# Reading the interface between a minibinder and an EexN family lipoprotein

The starting design is a helical minibinder of 72 residues that rests its third and fourth helices against a mostly helical face of its target, an EexN family lipoprotein from Enterobacteriaceae. All structures here are computed, and every statement about binding comes from calculation rather than experiment.

Target sequence: MKSLKYILMGITVLTAAACNAEPEVKTAEWYMQHHDEVLAKYKECKAAQDNSYGGTGYSDDCKNVLKASNQIKDPDFIKALNKVRLEYAKEILNK

Starting binder: MKELIERLKTLSKKEFFKIIKKIAPTKEEMLKLLFDMLIEIVNEPPKSDEDQKKKNQLIDNILDVLVVLKNQ

Computed backbone of the complex, before any changes:
Amino acid sequence: MKSLKYILMGITVLTAAACNAEPEVKTAEWYMQHHDEVLAKYKECKAAQDNSYGGTGYSDDCKNVLKASNQIKDPDFIKALNKVRLEYAKEILNK
Amino acid sequence: MKELIERLKTLSKKEFFKIIKKIAPTKEEMLKLLFDMLIEIVNEPPKSDEDQKKKNQLIDNILDVLVVLKNQ
């Protein structure tokens, strides 16, 4: 699928072991325990969702990232996520 | 603005867009309204865990519509 092309182009370092394999899919429950991973992936997953209009090309890993982003209740996480959301919105508007 | 945000917090993306288009019918008005709304939402402390869940849904709706408008 064309998703492998994007993975190869977007992967910079420690994902070399996964560069020609299917992308790792972590559960939403896993992401609930790994807040920094959600913050790191939010923009790319949200952009993938928004460009796919109903999910084609929008990976299961990203669906779990975005699901967790809406379920994590930690106030420090929510504050950090809202900063990332504003950055994303500004990037959209500046294009 | 607060009353509008409270009304919009539980709406689906389709219902949300329908109301936003009625209030701000031009692309430029809609982009400004949505960004101003986003700023207001992220600066307001949540009233409860349930309120934060509703804010998350509304933020997702705002971002979805922003992308659609900029791609057109």

From binder helix 3, Leu31, Phe35, Leu38 and Val42 line a largely nonpolar strip that includes target Leu86, Ala89 and Leu93. Helix 4 begins with polar contacts: binder Asp49 pairs with target Lys73, Asn56 hydrogen-bonds to target Asn70 and Arg85, and Asp60 also bonds to Asn70. Further along, binder Leu63, Leu66, Val67 and Lys70 cover the area around target Tyr88 and Ile92.

Each round makes substitutions in the reference, the best design so far, and is judged against it.

## Round 1: Phe35→Gln/Val42→Gln

This pair is predicted to be neutral, and the starting design remains the reference. Binder Phe35 lies against target Ala89, Lys90 and Leu93, whereas glutamine reaches only Leu93. At position 42, glutamine keeps target Leu86 but loses Asn82. The binder also shifts, giving up the Asp49 salt bridge while its Phe17 meets target Tyr53 and its Asn56 bonds to target Asn82. These new contacts may offset the losses.

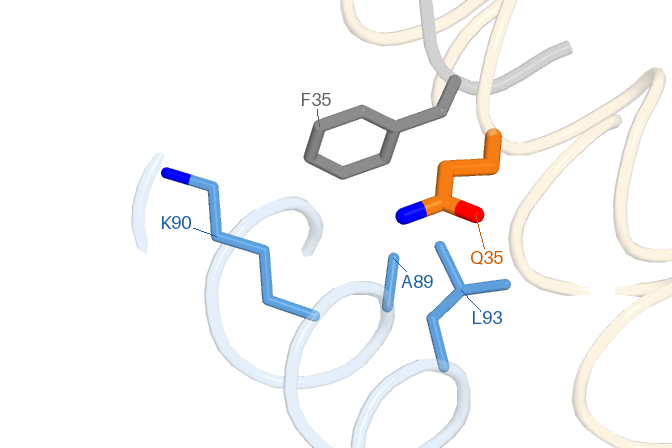
Phe35→Gln beside target Ala89, Lys90 and Leu93, with the old side chain in gray, the new one in orange and target residues in blue. Dashes in these pictures mark polar contacts in a single prediction; only those that persist from model to model count as bonds in the text.

## Round 2: Phe35→Tyr/Ile59→Arg

The calculation strongly disfavors this variant and finds no reliable placement for it. Tyrosine adds a hydroxyl to a ring in mostly nonpolar surroundings. Arginine puts a positive charge where Ile59 leans on target Arg85, so repulsion is plausible, but either substitution could be responsible.

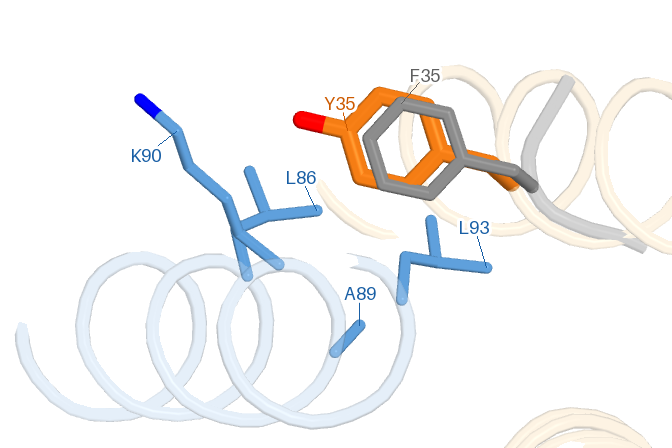
Phe35→Tyr with target Leu86, Ala89, Lys90 and Leu93.

## Round 3: Asn56→Glu

Glutamate is predicted to be harmful. Binder Asn56 nestles against target Asn70 and hydrogen-bonds to both its backbone and Arg85. Glu56 forms a salt bridge with Arg85 but loses Asn70. An amide can donate and accept hydrogen bonds, while a carboxylate only accepts, which may explain why the charge pair is a poor exchange.

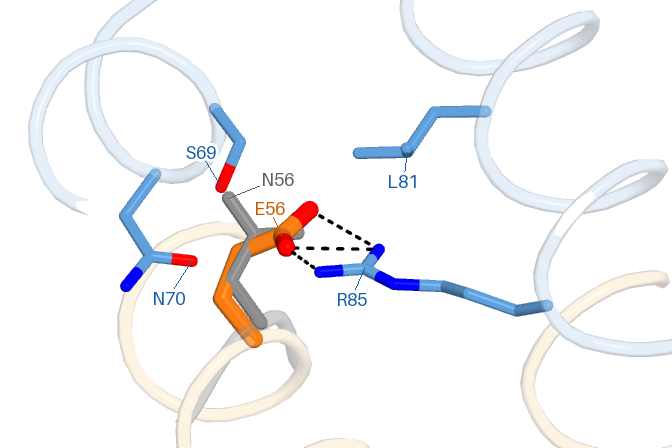
Asn56→Glu with target Ser69, Asn70, Leu81 and Arg85.

## Round 4: Pro25→Gly

This substitution comes out ahead in the prediction and gives a new reference. Position 25 lies in a binder loop, and neither residue makes lasting contact with the target. Elsewhere, binder Lys70 gains a hydrogen bond to the backbone of target Lys95. A more flexible loop might let the helices settle differently, although the contacts do not establish this.

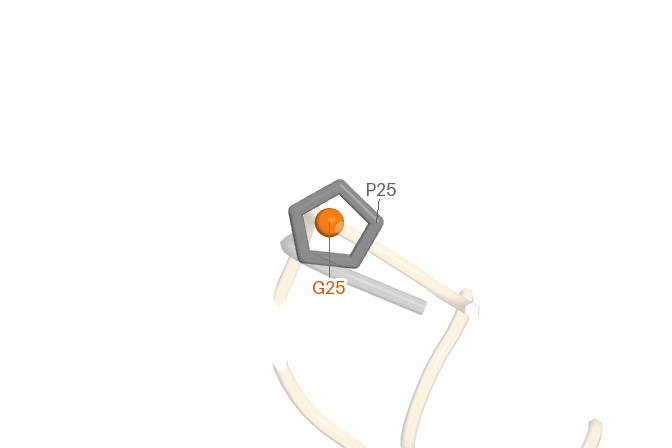
Pro25→Gly, with no target residue near enough to draw.

## Round 5: Leu31→Phe/Leu66→Ile

These substitutions are predicted to be harmless but bring no gain, so neither is kept. Phe31 touches target Leu93 just as leucine does. Ile66 stays on target Ile92 and trades Ala89 for Leu93. This nonpolar patch seems to tolerate some variation in hydrophobic shape.

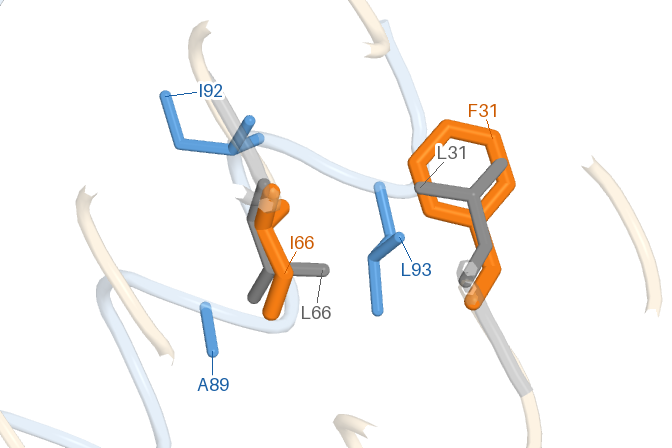
Leu66→Ile and Leu31→Phe with target Ala89, Ile92 and Leu93.

## Round 6: Phe35→Trp/Asn56→Leu

The variant is predicted to bind more weakly. The larger ring at position 35 keeps its neighbors and adds target Leu86. Leu56 still touches target Asn70, but its side chain cannot hydrogen-bond. Binder Asp60 also leaves Asn70 and pairs with target Lys46, and Gln52 loses target Ile78. The damage to the polar network may outweigh any added ring contact.

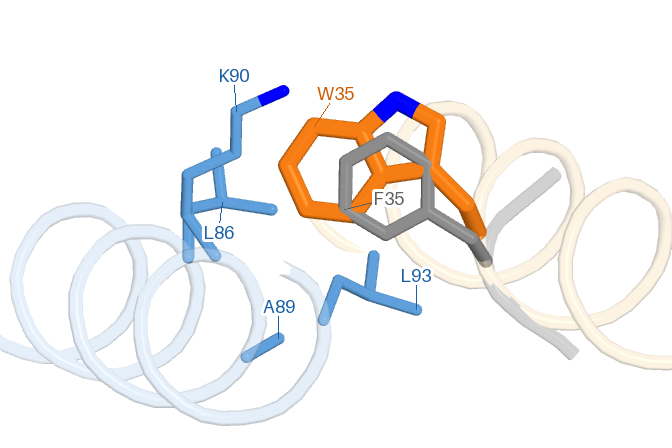
Phe35→Trp with target Leu86, Ala89, Lys90 and Leu93.

## Round 7: Asn56→Glu

On the Gly25 reference, glutamate is again disfavored by the calculation. This time it only grazes target Asn70, Ile78 and Arg85, and binder Asp60 forms the salt bridge with Arg85. Both glutamate models lack the asparagine's hydrogen bond to the Asn70 backbone, which suggests that this bond matters.

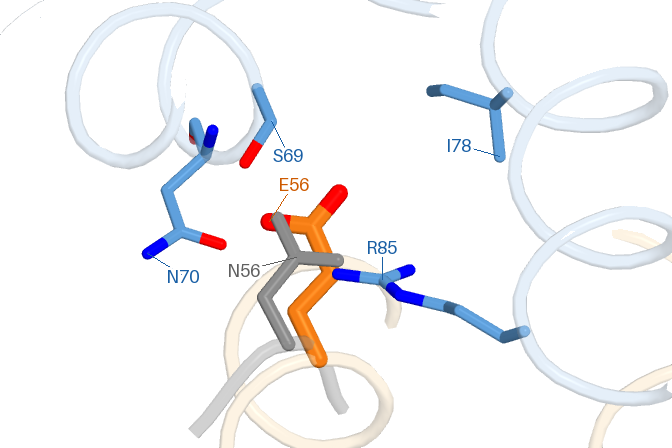
Asn56→Glu with target Ser69, Asn70, Ile78 and Arg85.

## Round 8: Phe35→Trp/Lys70→Phe

The combination is predicted to be deleterious. Here Trp35 touches the same target residues as phenylalanine. At the end of binder helix 4, Phe70 lies against target Ile92, Leu93 and Lys95 but loses lysine's hydrogen bond to the Lys95 backbone. Lysine offers both a nonpolar stem and a donor tip, and losing the tip is a possible cause.

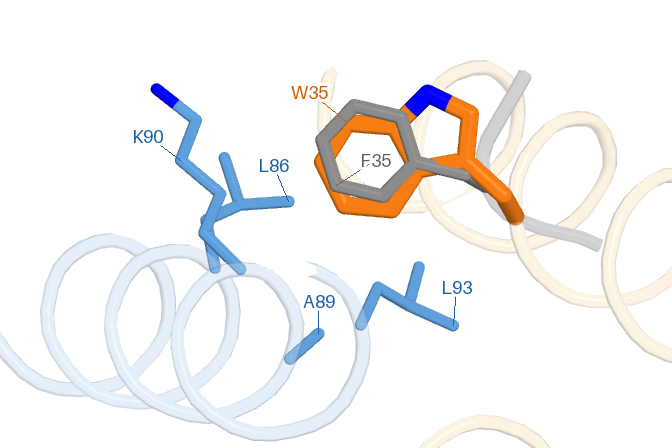
Phe35→Trp beside target Leu86, Ala89, Lys90 and Leu93.

## Round 9: Leu31→Val/Asn71→Tyr

This pair comes out behind in the prediction. The shorter Val31 still reaches target Leu93, while Tyr71 finds no stable partner where asparagine brushes target Asn51. Binder Ile39 loses a contact that the reference makes with target Leu86, and Lys70 loses Leu93. The fit along the nonpolar strip appears to loosen, though neither substitution can be singled out.

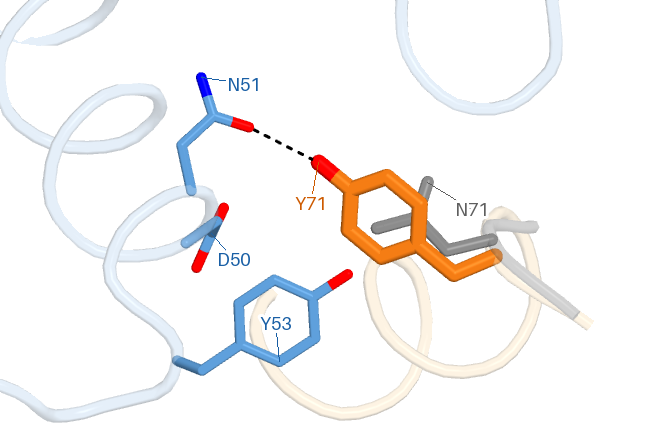
Asn71→Tyr with target Asp50, Asn51 and Tyr53.

## Round 10: Leu31→Phe/Ile59→Gln

The calculation disfavors this variant. Phe31 adds target Ile92, and Gln59 hydrogen-bonds to target Asn82 and Arg85. Binder Asp60 abandons Asn70 for target Tyr42, Lys46 and Arg85, while Leu63 loses target Tyr88 and Ile39 loses Leu86. Since Phe31 is tolerated in round 5, Gln59 is the likelier culprit. New polar bonds need not repay disturbed packing.

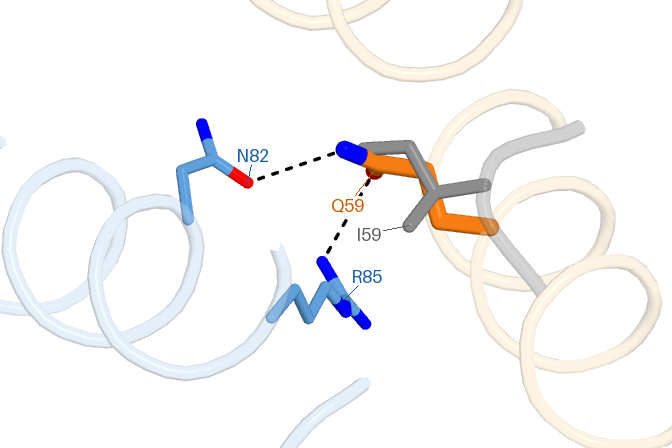
Ile59→Gln with target Asn82 and Arg85.

## Round 11: Phe35→Trp/Asp60→Asn

These substitutions are predicted to be beneficial, and both enter the reference. Trp35 extends across target Leu86 as well as Ala89, Lys90 and Leu93. Asn60 preserves the hydrogen bond to target Asn70 without a charge, perhaps making it less prone to stray toward Lys46 or Arg85. Neither is tested alone, so they share the credit. The result does suggest that tryptophan's partners caused the setbacks in rounds 6 and 8.

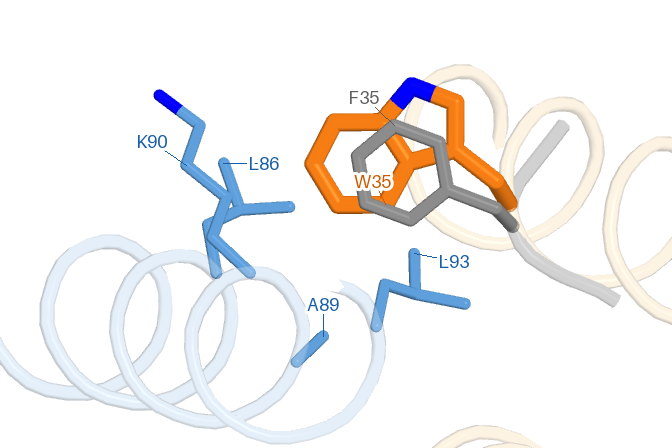
Phe35→Trp and the nearby target residues Leu86, Ala89, Lys90 and Leu93.

## Round 12: Leu63→Asn/Val67→Asn

The variant is predicted to bind far more weakly, and its position on the target becomes uncertain. In the reference, binder Leu63 sits among target Lys46, Tyr88 and Ala89, and Val67 touches Asp50 and Ile92. Polar amides probably cover this surface poorly, and asparagine is also a weak helix former.

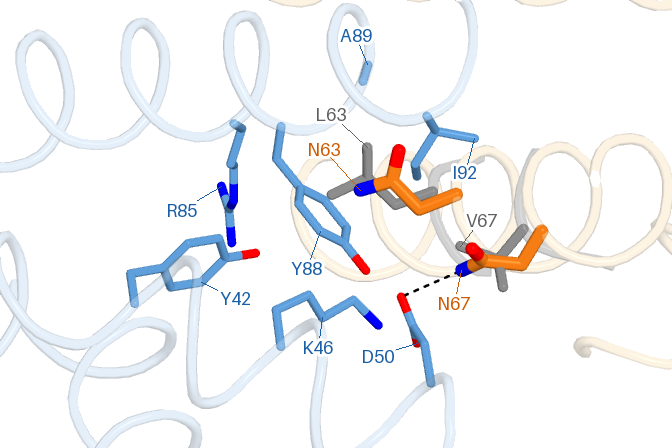
Leu63→Asn and Val67→Asn with target residues including Lys46, Asp50, Tyr88, Ala89 and Ile92.

## Round 13: Val42→Lys/Asp49→Gln

This pair is predicted to be very harmful. Lys42 retains target Leu86 but loses Asn82. Gln49 still touches target Lys73, without the salt bridge, and binder Lys70 loses a bond to the Leu93 backbone. Both substitutions make the binder more positive near target Lys73 and Arg85, which may be the problem. The salt bridge also disappears in the neutral first round, so its loss may not be the whole explanation.

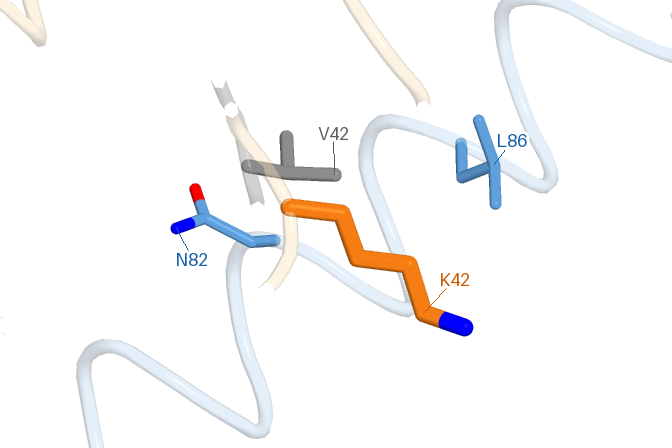
Val42→Lys with target Asn82 and Leu86.

## Round 14: Leu38→Gly/Asn56→Trp

This variant falls far behind in the prediction, with no trustworthy model of the complex. Glycine removes the side chain that meets target Leu86 and may destabilize binder helix 3. Tryptophan puts a bulky ring where a small amide links target Asn70 and Arg85. Either could disrupt the interface.

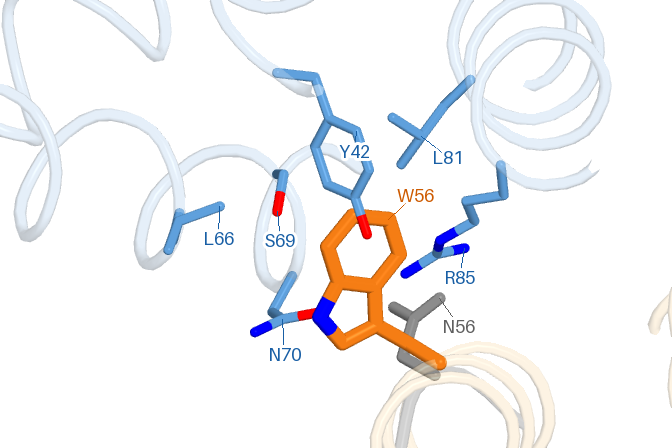
Asn56→Trp, laid onto the earlier design's pose, with target residues including Ser69, Asn70, Leu81 and Arg85.

## Round 15: Val42→Thr/Gln52→Ile

The calculation favors this pair, which becomes the reference. Thr42 keeps valine's branched shape and stays against polar target Asn82, while releasing Leu86. Ile52, early in binder helix 4, retains target Ile78 and adds Lys73. A hydrophobic side chain plausibly suits Ile78 and the lysine's stem, but the two contributions cannot be separated.

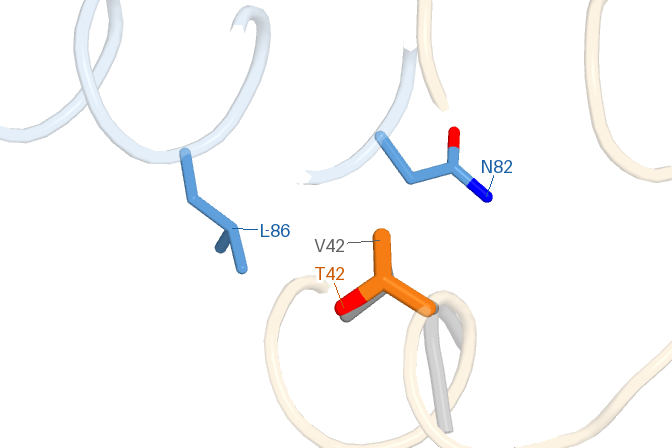
Val42→Thr with target Asn82 and Leu86.

## Round 16: Asn56→Ser

Serine is predicted to be deleterious. It remains in contact with target Asn70 but bonds to neither that residue's backbone nor Arg85. Polarity alone seems insufficient, as the hydroxyl is probably too short to span the gap that asparagine bridges.

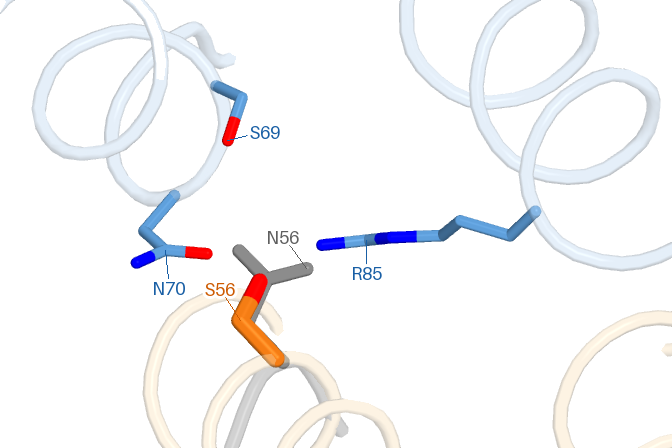
Asn56→Ser with target Ser69, Asn70 and Arg85.

## Round 17: Asn56→Asp/Lys70→Arg

These conservative-looking substitutions are strongly disfavored by the calculation. Asp56 pairs with target Arg85 and loses Asn70, as glutamate does in round 3. Arg70 still touches target Ile92 and Lys95 but loses Leu93, along with lysine's hydrogen bonds to the Leu93 and Lys95 backbone. Both positions give up bonds to the target's main chain, which may account for the size of the drop.

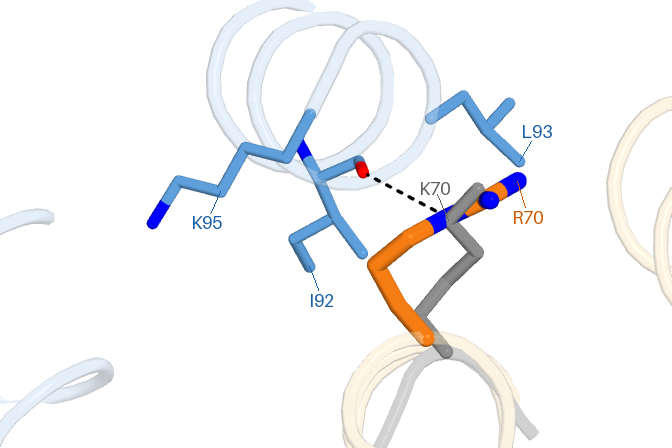
Lys70→Arg with target Ile92, Leu93 and Lys95.

## Round 18: Ile59→Thr/Val67→Gly

The variant is predicted to bind more weakly. Thr59 still rests on target Arg85, but Gly67 loses target Asp50 and scarcely reaches Ile92. Binder Leu63 also loses target Tyr88, and Lys70 loses its bonds to the target backbone. Removing valine's bulk may unsettle this end of helix 4, although threonine could contribute.

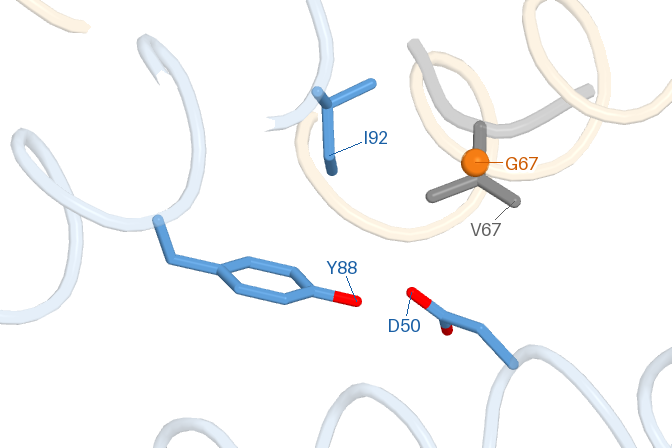
Val67→Gly with target Asp50, Tyr88 and Ile92.

## Round 19: Lys13→Arg

This substitution is predicted to be neutral and is not kept. Position 13 lies in binder helix 2, where neither side chain holds a contact with the target. Little change is expected when the charge is preserved away from the interface.

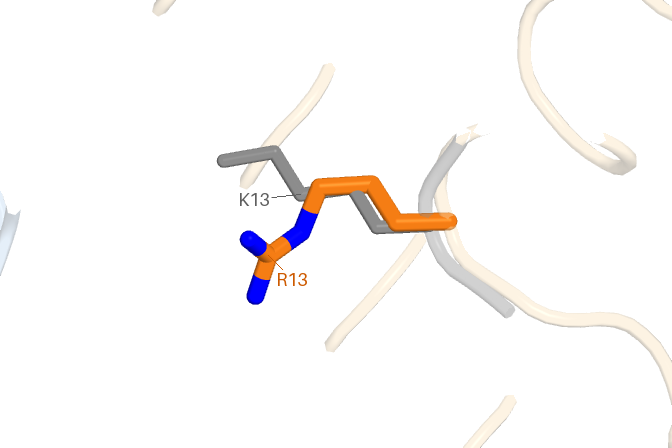
Lys13→Arg, with no target residue close enough to show.

## What the predictions favor

The best design is the reference from round 15, carrying Pro25→Gly/Phe35→Trp/Val42→Thr/Gln52→Ile/Asp60→Asn. It comes out far ahead of the starting design in the prediction, and its interface is modelled with confidence.

Final binder: MKELIERLKTLSKKEFFKIIKKIAGTKEEMLKLLWDMLIEITNEPPKSDEDIKKKNQLINNILDVLVVLKNQ

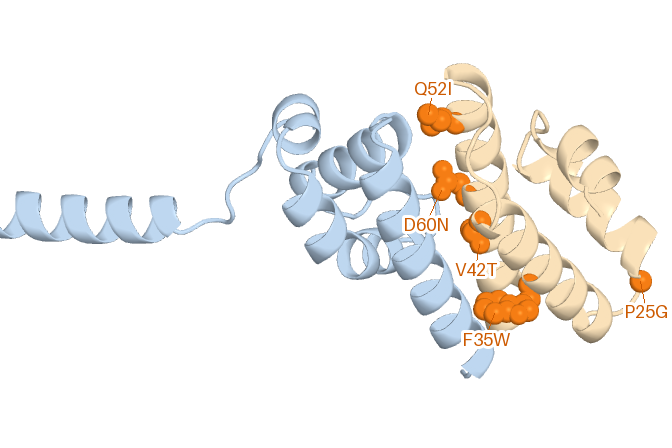
The final complex, with the target in pale blue, the binder in pale orange and side chains that differ from the start as orange spheres.

The predictions favor hydrophobic cover for the target surface from Leu86 to Leu93. Binder Leu31, Trp35, Leu38 and Ile39 supply it from helix 3, and Leu63, Leu66 and Val67 from helix 4. Positions 31 and 66 tolerate some nonpolar exchanges, while variants with glycine at 38 or 67, or asparagine at both 63 and 67, fare poorly. At the other end, the calculation favors Thr42 beside target Asn82 together with Ile52 on target Ile78. It also favors glycine in the loop at 25, for reasons that remain unclear.

The favored polar contacts are specific. Binder Asn56 links the target's Asn70 backbone to Arg85, and every variant that replaces it falls behind. Asn60, favored alongside Trp35, also bonds to target Asn70, while binder Lys70 holds the backbone of target Leu93 and Lys95. Binder Asp49 and Asp64 keep salt bridges with target Lys73 and Lys46, and Ile59 rests on Arg85. The predictions argue against adding positive charge near target Lys73 and Arg85, and against trading backbone hydrogen bonds or nonpolar packing for extra salt bridges.